Scientist: The target is glucose-inhibited division protein B from Gammaproteobacteria, possibly just one domain: MKPLLAAALCTLLLTACGTNSGVVTLETLVDMQNEYHGERVATRGVVRTFEKPRHYWIEDDKLNRVALQPEDQLPALVGRTVRVVGTFSYTPSTGRIITIEQMELEL

The starting antibody Fv, with heavy (HC) and light (LC) chains each numbered sequentially, is: VH: EVQLVQSGAEVKKPGESLKISCKGSGYSATSNLIGWVRQMPGKGLEWMGIILLNDNVIRYSPSFQGQVTISADKSISTAYLQWSSLKASDTAMYYCAREDVRLEHYDFWGQGTLVTVSS VL: DIQMTQSPSSLSASVGDRVTITCRASQSINDILNWYQQKPGKAPKLLIYAASYLQSGVPSRFSGSGSGTDFTLTISSLQPEDFATYYCQQYRYVPYTFGQGTKVEVK

Structure prediction before any mutation:
Amino acid sequence: MKPLLAAALCTLLLTACGTNSGVVTLETLVDMQNEYHGERVATRGVVRTFEKPRHYWIEDDKLNRVALQPEDQLPALVGRTVRVVGTFSYTPSTGRIITIEQMELEL
Amino acid sequence: EVQLVQSGAEVKKPGESLKISCKGSGYSATSNLIGWVRQMPGKGLEWMGIILLNDNVIRYSPSFQGQVTISADKSISTAYLQWSSLKASDTAMYYCAREDVRLEHYDFWGQGTLVTVSS
Amino acid sequence: DIQMTQSPSSLSASVGDRVTITCRASQSINDILNWYQQKPGKAPKLLIYAASYLQSGVPSRFSGSGSGTDFTLTISSLQPEDFATYYCQQYRYVPYTFGQGTKVEVK
Repeated sequence: MKPLLAAALCTLLLTACGTNSGVVTLETLVDMQNEYHGERVATRGVVRTFEKPRHYWIEDDKLNRVALQPEDQLPALVGRTVRVVGTFSYTPSTGRIITIEQMELEL
Repeated sequence: EVQLVQSGAEVKKPGESLKISCKGSGYSATSNLIGWVRQMPGKGLEWMGIILLNDNVIRYSPSFQGQVTISADKSISTAYLQWSSLKASDTAMYYCAREDVRLEHYDFWGQGTLVTVSS
Repeated sequence: DIQMTQSPSSLSASVGDRVTITCRASQSINDILNWYQQKPGKAPKLLIYAASYLQSGVPSRFSGSGSGTDFTLTISSLQPEDFATYYCQQYRYVPYTFGQGTKVEVK
């Protein structure tokens, strides 16, 4: 079963094959946050957090950010790069969120 | 409630060093994204950079990279802005502000620190 | 860097007037724009985020609109406490940038 690649193909048909293997960048998700709302996406970033209110997100080196939910496996991943697949949502009152379906550590 | 208290006004000469502070208080002040904003006399606002106090992750505006040092001591919920050698053109009001990481706006501001560098 | 251009640079108004301030970005920033109010000798205060969302505690006479490159802040009926300088700020691209400000003065 290769759900990460299949999921990326479903939502990332505009992504060139062989460059990022169907991964949408955080920059693109922010640029097109309204277009990706409700879409299943694959992306990557470094896991960050702060203690109160407790909040986990992934970010890139340009400060593009997306929050991650649910949070139960995230404490062990802080400071690590992850690849995540899930449903992306955006509203101005909630910000950008991925509801995680799959997540794995990436180098 | 969250409060940001900045160090007092400074009068300096060109070439001197300076470190100003921004201390957070309120609920948990140790978990903040603190931005620094410059306002030159009679001018608008300029974003200088941001620090995540929890991890000391820092991003600078290119215009300020190498011109100032942003740092923090999370054990006392304090962010710093530092110059190794002040110039007259550094005369300005300097604000710190807390960024809401999810909504990406500055919802709490310090009172400002006036820095005067007279040649 | 994204240039933010406000119009007008200043205006004179009376209590009760409808005040409109515009902000133009040098390239599309979606709705990733904040409005701040600054009174003399005071720190800026957040009014509007995500172009059109009112910050908690801000009076409903303030409203924002726009997307892409053109944005508007409106004060429907100016009050004595609204004489101040107003700044738009984009946060789509680092470095974050502010407009040059619009000073609203008593007529």

Colleague: Every structure and outcome here is a prediction, untested by experiment.

Scientist: What happens with HC S28W and LC V94D?

Colleague: HC Ser28 grazes target Lys52, and LC Val94 rests against target Leu63. The mutant ranks far lower than the template, our best design so far. It has no reliable docking position. A charge beside Leu63 may be costly, but either replacement could be responsible.

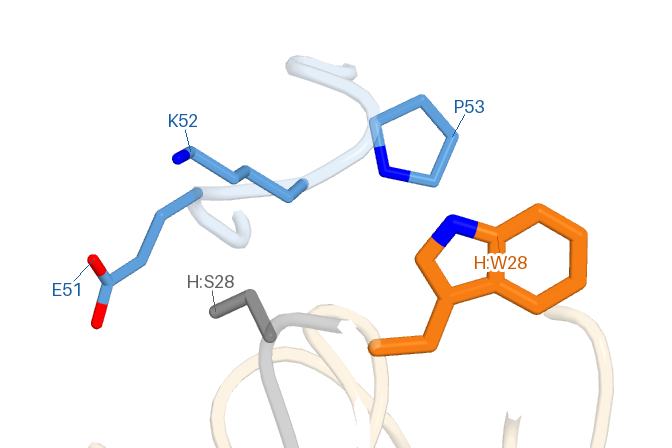
HC S28W, overlaid on the earlier pose near target Glu51, Lys52 and Pro53, with the old side chain gray, the new one orange and target residues blue. In every panel, a dashed line is a polar contact in that particular model; the text follows the consensus of the predictions, so the two can differ.

Scientist: And HC V101K with LC Y93W?

Colleague: HC Val101 nestles among target Phe50, His55, Trp57 and Arg65, while LC Tyr93 skims target Glu27 and Asp31. The pair is predicted to impair binding severely. The pose is uncertain, though I suspect lysine suits a largely aromatic pocket beside an arginine poorly.

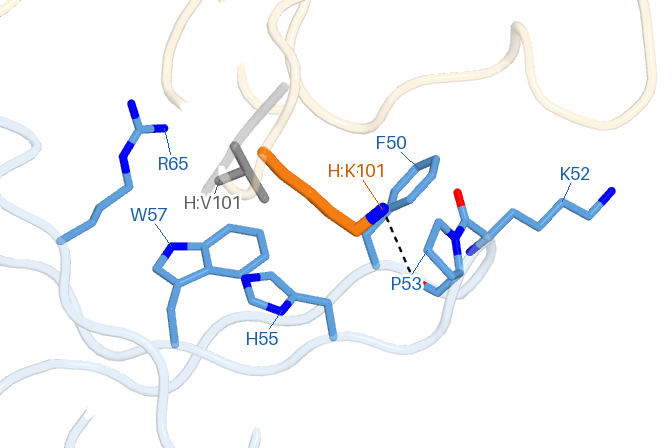
HC V101K near target Phe50, His55, Trp57 and Arg65.

Scientist: What about HC L103S alone?

Colleague: That leucine lies against target Ser93 and Thr94. The mutant is expected to be a weaker binder. It cannot be placed with confidence; perhaps small, polar serine covers too little of that surface.

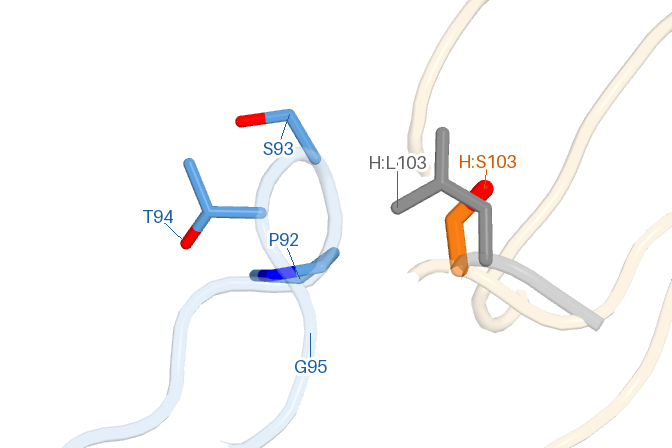
HC L103S beside target Ser93 and Thr94.

Scientist: Suppose we combine HC N54Q, HC E104D and LC N30S.

Colleague: HC Asn54 brushes target Thr49 and Glu51, HC Glu104 forms salt bridges with target Arg65 and Arg96, and LC Asn30 hydrogen-bonds to the backbone of target Asp31. This mutant ranks lower. Each replacement alters a polar side chain's reach, but without a dependable pose the cause stays open.

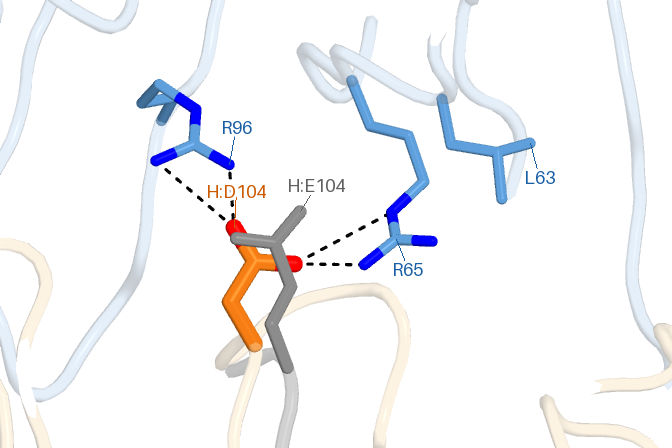
HC E104D near target Arg65 and Arg96.

Scientist: How do HC R59L, LC D31G and LC Y49K fare?

Colleague: HC Arg59 bonds to target Asp61's backbone and touches target Leu63, though it sits near the like-charged target Arg48. LC Asp31 hydrogen-bonds to target Gln33, and LC Tyr49 grazes target Pro92 and Ser93. The combination is predicted to be harmful. Its placement is unclear, but losing two hydrogen-bonding side chains may outweigh any relief from repulsion.

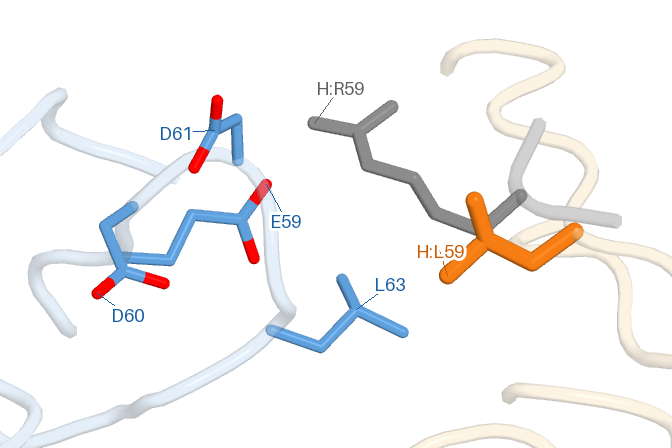
HC R59L near target Asp61 and Leu63.

Scientist: What of HC R102G, HC E104N and LC Y53W?

Colleague: HC Arg102 leans on target His55 and bonds to target Thr94's backbone, HC Glu104 pairs with the two arginines, and LC Tyr53 covers target Pro92. The mutant is inferior by the score. No trustworthy pose emerges. Removing both charges from CDR-H3, the third heavy-chain binding loop, plausibly weakens its hold.

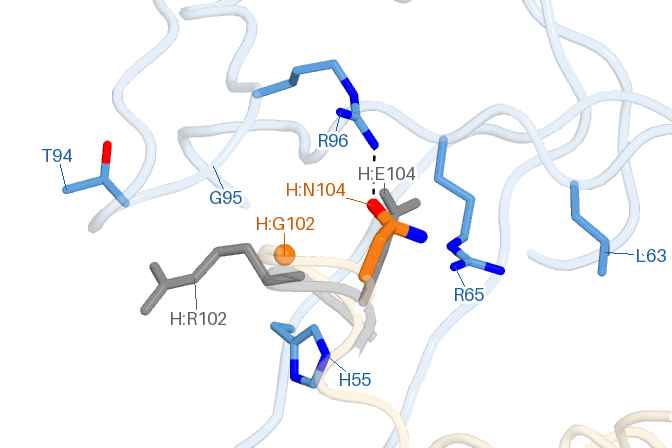
HC R102G and E104N near target His55, Arg65, Thr94 and Arg96.

Scientist: And HC S31L, R102I and E104K?

Colleague: HC Ser31 only brushes target Phe50; the other two hold the contacts just described. These replacements are predicted to impair binding. HC Leu31 finds no lasting partner, and HC Ile102 keeps target His55 but loses the backbone bond. HC Lys104 bonds to target Leu63's backbone, yet faces target Arg96, so repulsion probably replaces attraction.

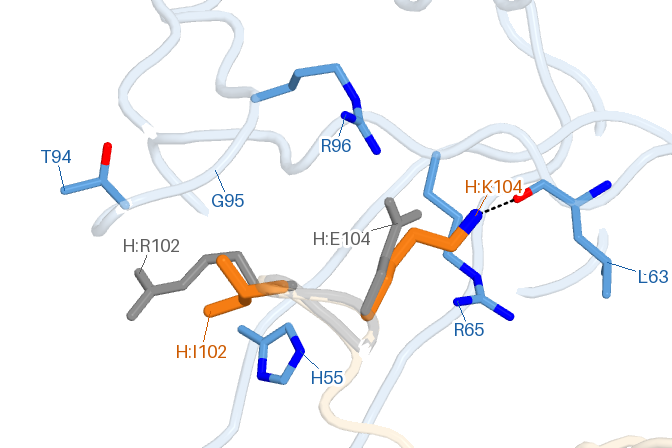
HC R102I and E104K near target His55, Leu63, Arg65 and Arg96.

Scientist: What do LC I32V and V94L do?

Colleague: LC Ile32 lightly touches target Val30 and Gln33, and LC Val94 meets target Leu63. The mutant ranks lower. LC Leu94 additionally reaches target Lys62, but LC Val32 grazes only Gln33, and HC Arg102 slips off target His55. Those losses may outweigh the gain.

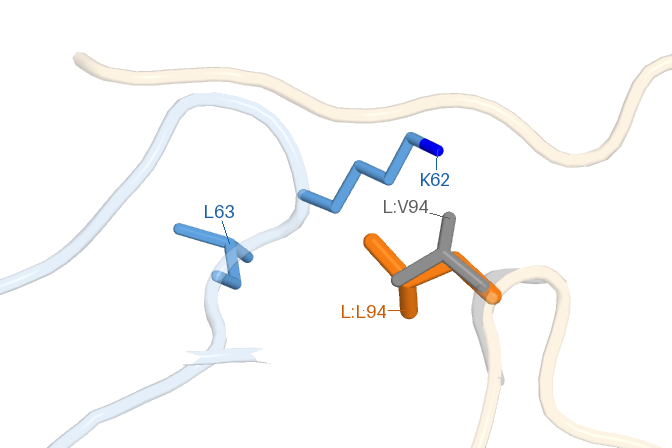
LC V94L beside target Lys62 and Leu63.

Scientist: Take HC V57E with LC D31V and R92K.

Colleague: HC Val57 skims target Arg48 and Glu59, and LC Asp31 bonds to target Gln33. LC Arg92 ties together the target's Glu27 backbone, Val30, Asp31 and Asn64. We expect a much weaker binder. The docking is unresolved. Lysine keeps the charge but may not reproduce arginine's spread of hydrogen bonds, although all three replacements remain suspects.

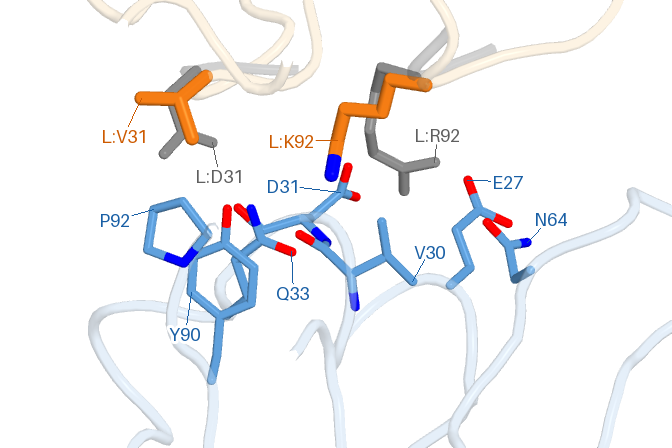
LC R92K and D31V, overlaid on the earlier pose near target Glu27, Asp31, Gln33 and Asn64.

Scientist: How about HC L33Y and L52Y?

Colleague: HC Leu33 hardly reaches target Arg65, and HC Leu52 rests on target Trp57. This mutant ranks higher and becomes the template. HC Tyr33 contacts target Trp57, Glu59, Leu63 and Arg65, hydrogen-bonding to Glu59. HC Tyr52 lies against target Arg48 and bonds to target Thr49's backbone. Rings with hydroxyls seem to suit this mixed surface, even though HC Glu104 loses its bridge to Arg65.

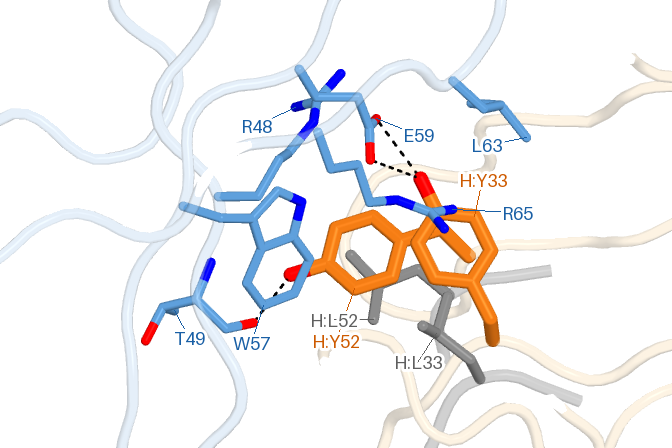
HC L33Y and L52Y among target Arg48, Thr49, Trp57, Glu59, Leu63 and Arg65.

Scientist: What if we undo one with HC Y52L?

Colleague: That removes the ring at target Arg48 and the hydroxyl near target Thr49. The reversal is predicted to be harmful. Leucine touches target Arg48 and Trp57 but cannot make the Thr49 bond, and LC Asp31 loses a bond to target Tyr90. Despite some contacts gained elsewhere, HC Tyr52 appears to contribute in its own right, so it stays.

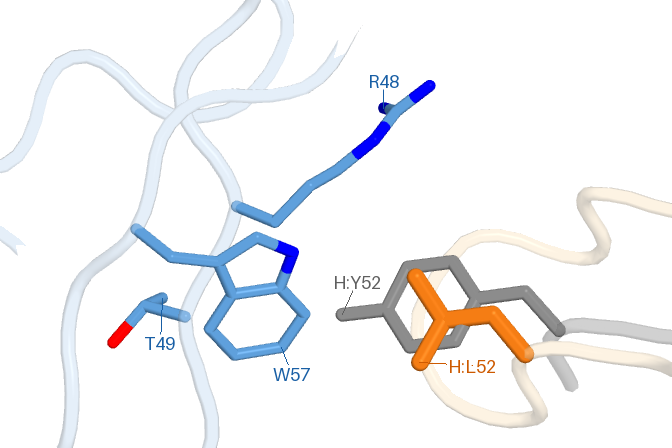
HC Y52L near target Arg48, Thr49 and Trp57.

Scientist: And HC Y27V with R59G?

Colleague: In the template, HC Tyr27 touches target Lys52, while HC Arg59 engages target Asp61 and Leu63. By the score, the mutant is inferior. Valine still meets Lys52, but glycine holds nothing steadily, and HC Leu103 leaves target Thr94. Losing the arginine is the likelier cause.

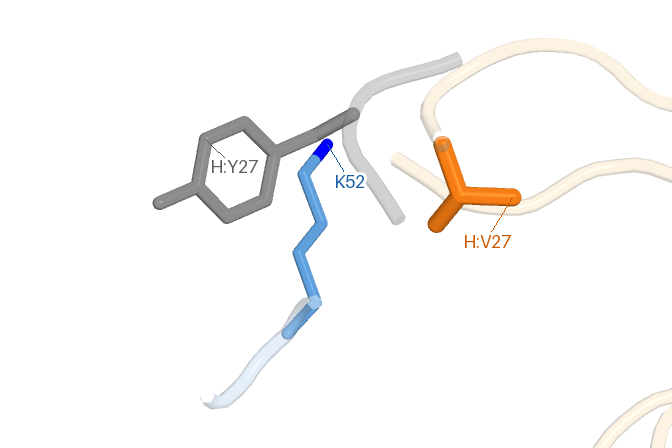
HC Y27V beside target Lys52, with the old binder overlaid on the new pose.

Scientist: What comes of HC I50Y and LC R92M?

Colleague: HC Ile50 grazes target Leu63, and LC Arg92 holds its network around target Asp31. The mutant ranks far lower. HC Tyr50 now presses on Leu63, but HC Arg59 loses that contact, and HC Arg102 and Leu103 leave target Thr94. LC Met92 touches target Val30 and Asp31 without the salt bridge or hydrogen bonds. Both lost polar pairing and crowding could contribute.

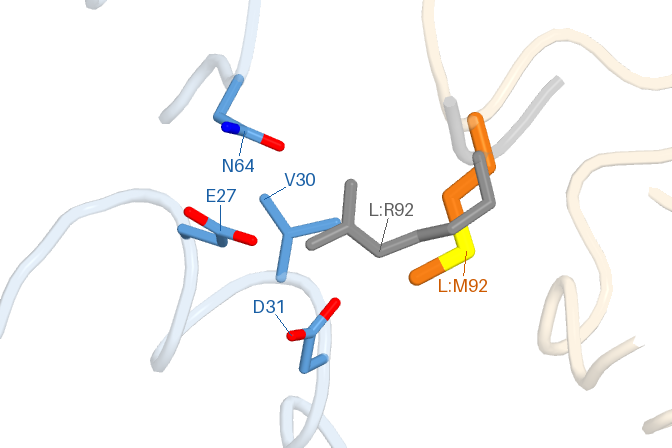
LC R92M near target Glu27, Val30, Asp31 and Asn64.

Scientist: Consider HC L103M with LC I32Y.

Colleague: HC Leu103 sits on target Thr94, and LC Ile32 skims target Val30, Gln33 and Arg96. The prediction is a weaker binder. Methionine shifts to target Ser93, and tyrosine hydrogen-bonds to Val30's backbone, Gln33 and Arg96. However, LC Asp31 loses Gln33, HC Arg102 loses Thr94, and HC Tyr33 loses target Arg65. The new bonds may come at the expense of established contacts.

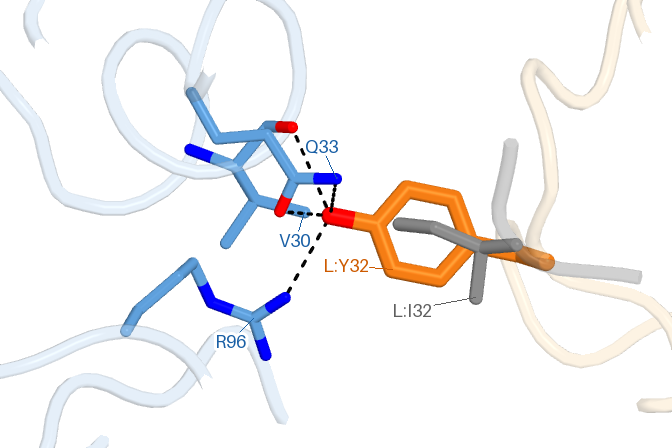
LC I32Y near target Val30, Gln33 and Arg96.

Scientist: What about HC E99D?

Colleague: HC Glu99 forms a salt bridge with target Arg65. Shortening it is predicted to improve binding, and this mutant becomes the template. Aspartate makes the same bridge, so the contacts don't explain the gain. A shorter side chain might give up less flexibility on binding.

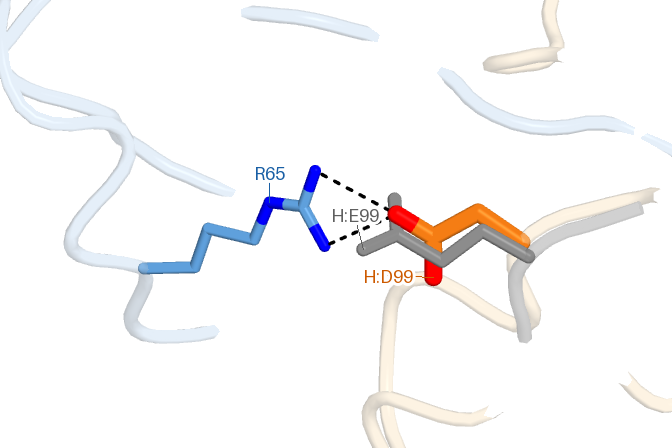
HC E99D beside target Arg65.

Scientist: And the same replacement nearby, HC E104D?

Colleague: HC Glu104 currently pairs with target Arg96. The replacement is predicted to be harmless, ranking about level, and the template keeps glutamate. Aspartate bridges both target Arg65 and Arg96, but HC Tyr33 loses Arg65 and LC Asn30 loses a bond to target Val30's backbone. These effects may cancel.

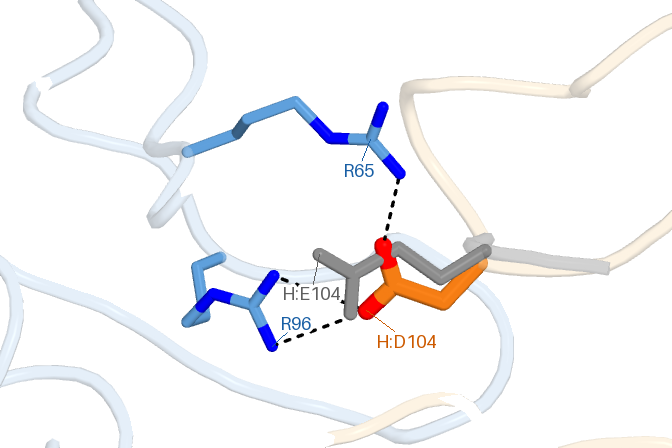
HC E104D with target Arg65 and Arg96.

Scientist: How do HC S28G, LC D31N and LC V94L fare together?

Colleague: HC Ser28 brushes target Glu51, LC Asp31 bonds to target Gln33 and Tyr90, and LC Val94 touches target Leu63. The mutant is superior by the score, and all three are kept. Glycine makes no steady contact, asparagine preserves both bonds without a charge, and leucine adds target Lys62. HC Arg102 gains a bond to target His55, while LC Ala50 leaves target Pro92. The extra contacts may help, but no replacement can be credited alone, and LC V94L also appeared in a lower-ranking mutant.

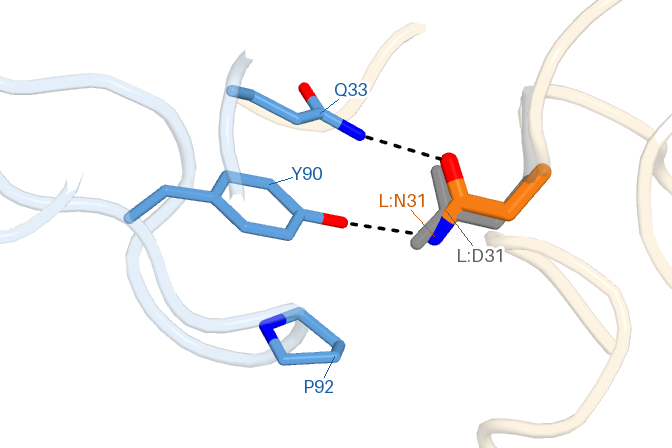
LC D31N near target Gln33, Tyr90 and Pro92.

Scientist: Which design is best overall?

Colleague: That one, carrying HC S28G, L33Y, L52Y and E99D with LC D31N and V94L. It ranks far higher than the start, with a confidently predicted interface: VH: EVQLVQSGAEVKKPGESLKISCKGSGYGATSNYIGWVRQMPGKGLEWMGIIYLNDNVIRYSPSFQGQVTISADKSISTAYLQWSSLKASDTAMYYCARDDVRLEHYDFWGQGTLVTVSS VL: DIQMTQSPSSLSASVGDRVTITCRASQSINNILNWYQQKPGKAPKLLIYAASYLQSGVPSRFSGSGSGTDFTLTISSLQPEDFATYYCQQYRYLPYTFGQGTKVEVK

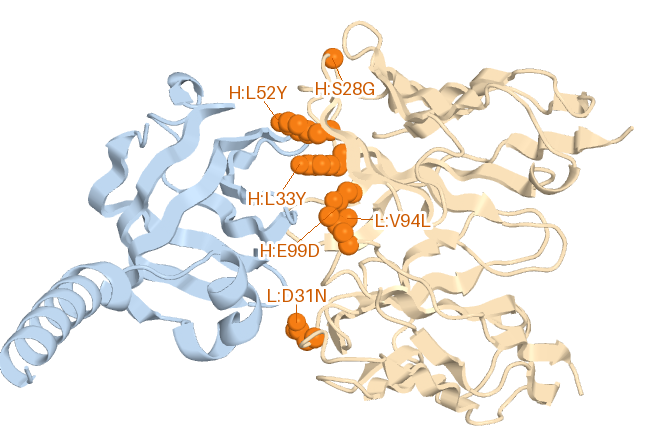
The final complex, with the target pale blue, the binder pale orange and side chains differing from the start as orange spheres.

Scientist: So what does this target want?

Colleague: On the heavy chain, the predictions favor tyrosines at 33 and 52, combining broad contact with hydrogen bonds to target Glu59 and Thr49. They favor acids facing target Arg65 and Arg96: aspartate at HC 99, and either acid at HC 104. Compact, hydrophobic HC Val101 sits by target Phe50 and Trp57, HC Leu103 covers target Thr94, and HC Arg59 and Arg102 supply hydrogen bonds at target Asp61 and His55.

On the light chain, they favor Arg92 opposite target Asp31, a hydrogen-bonding residue at 31 for target Gln33 and Tyr90, and a hydrophobic one at 94 for target Leu63.

They argue against serine at HC 103, charges at HC 101 or LC 94, a positive residue at HC 104, replacing those three binder arginines, and added bulk that displaces existing contacts. Apart from the serine, these warnings come from combined replacements, so each is tentative.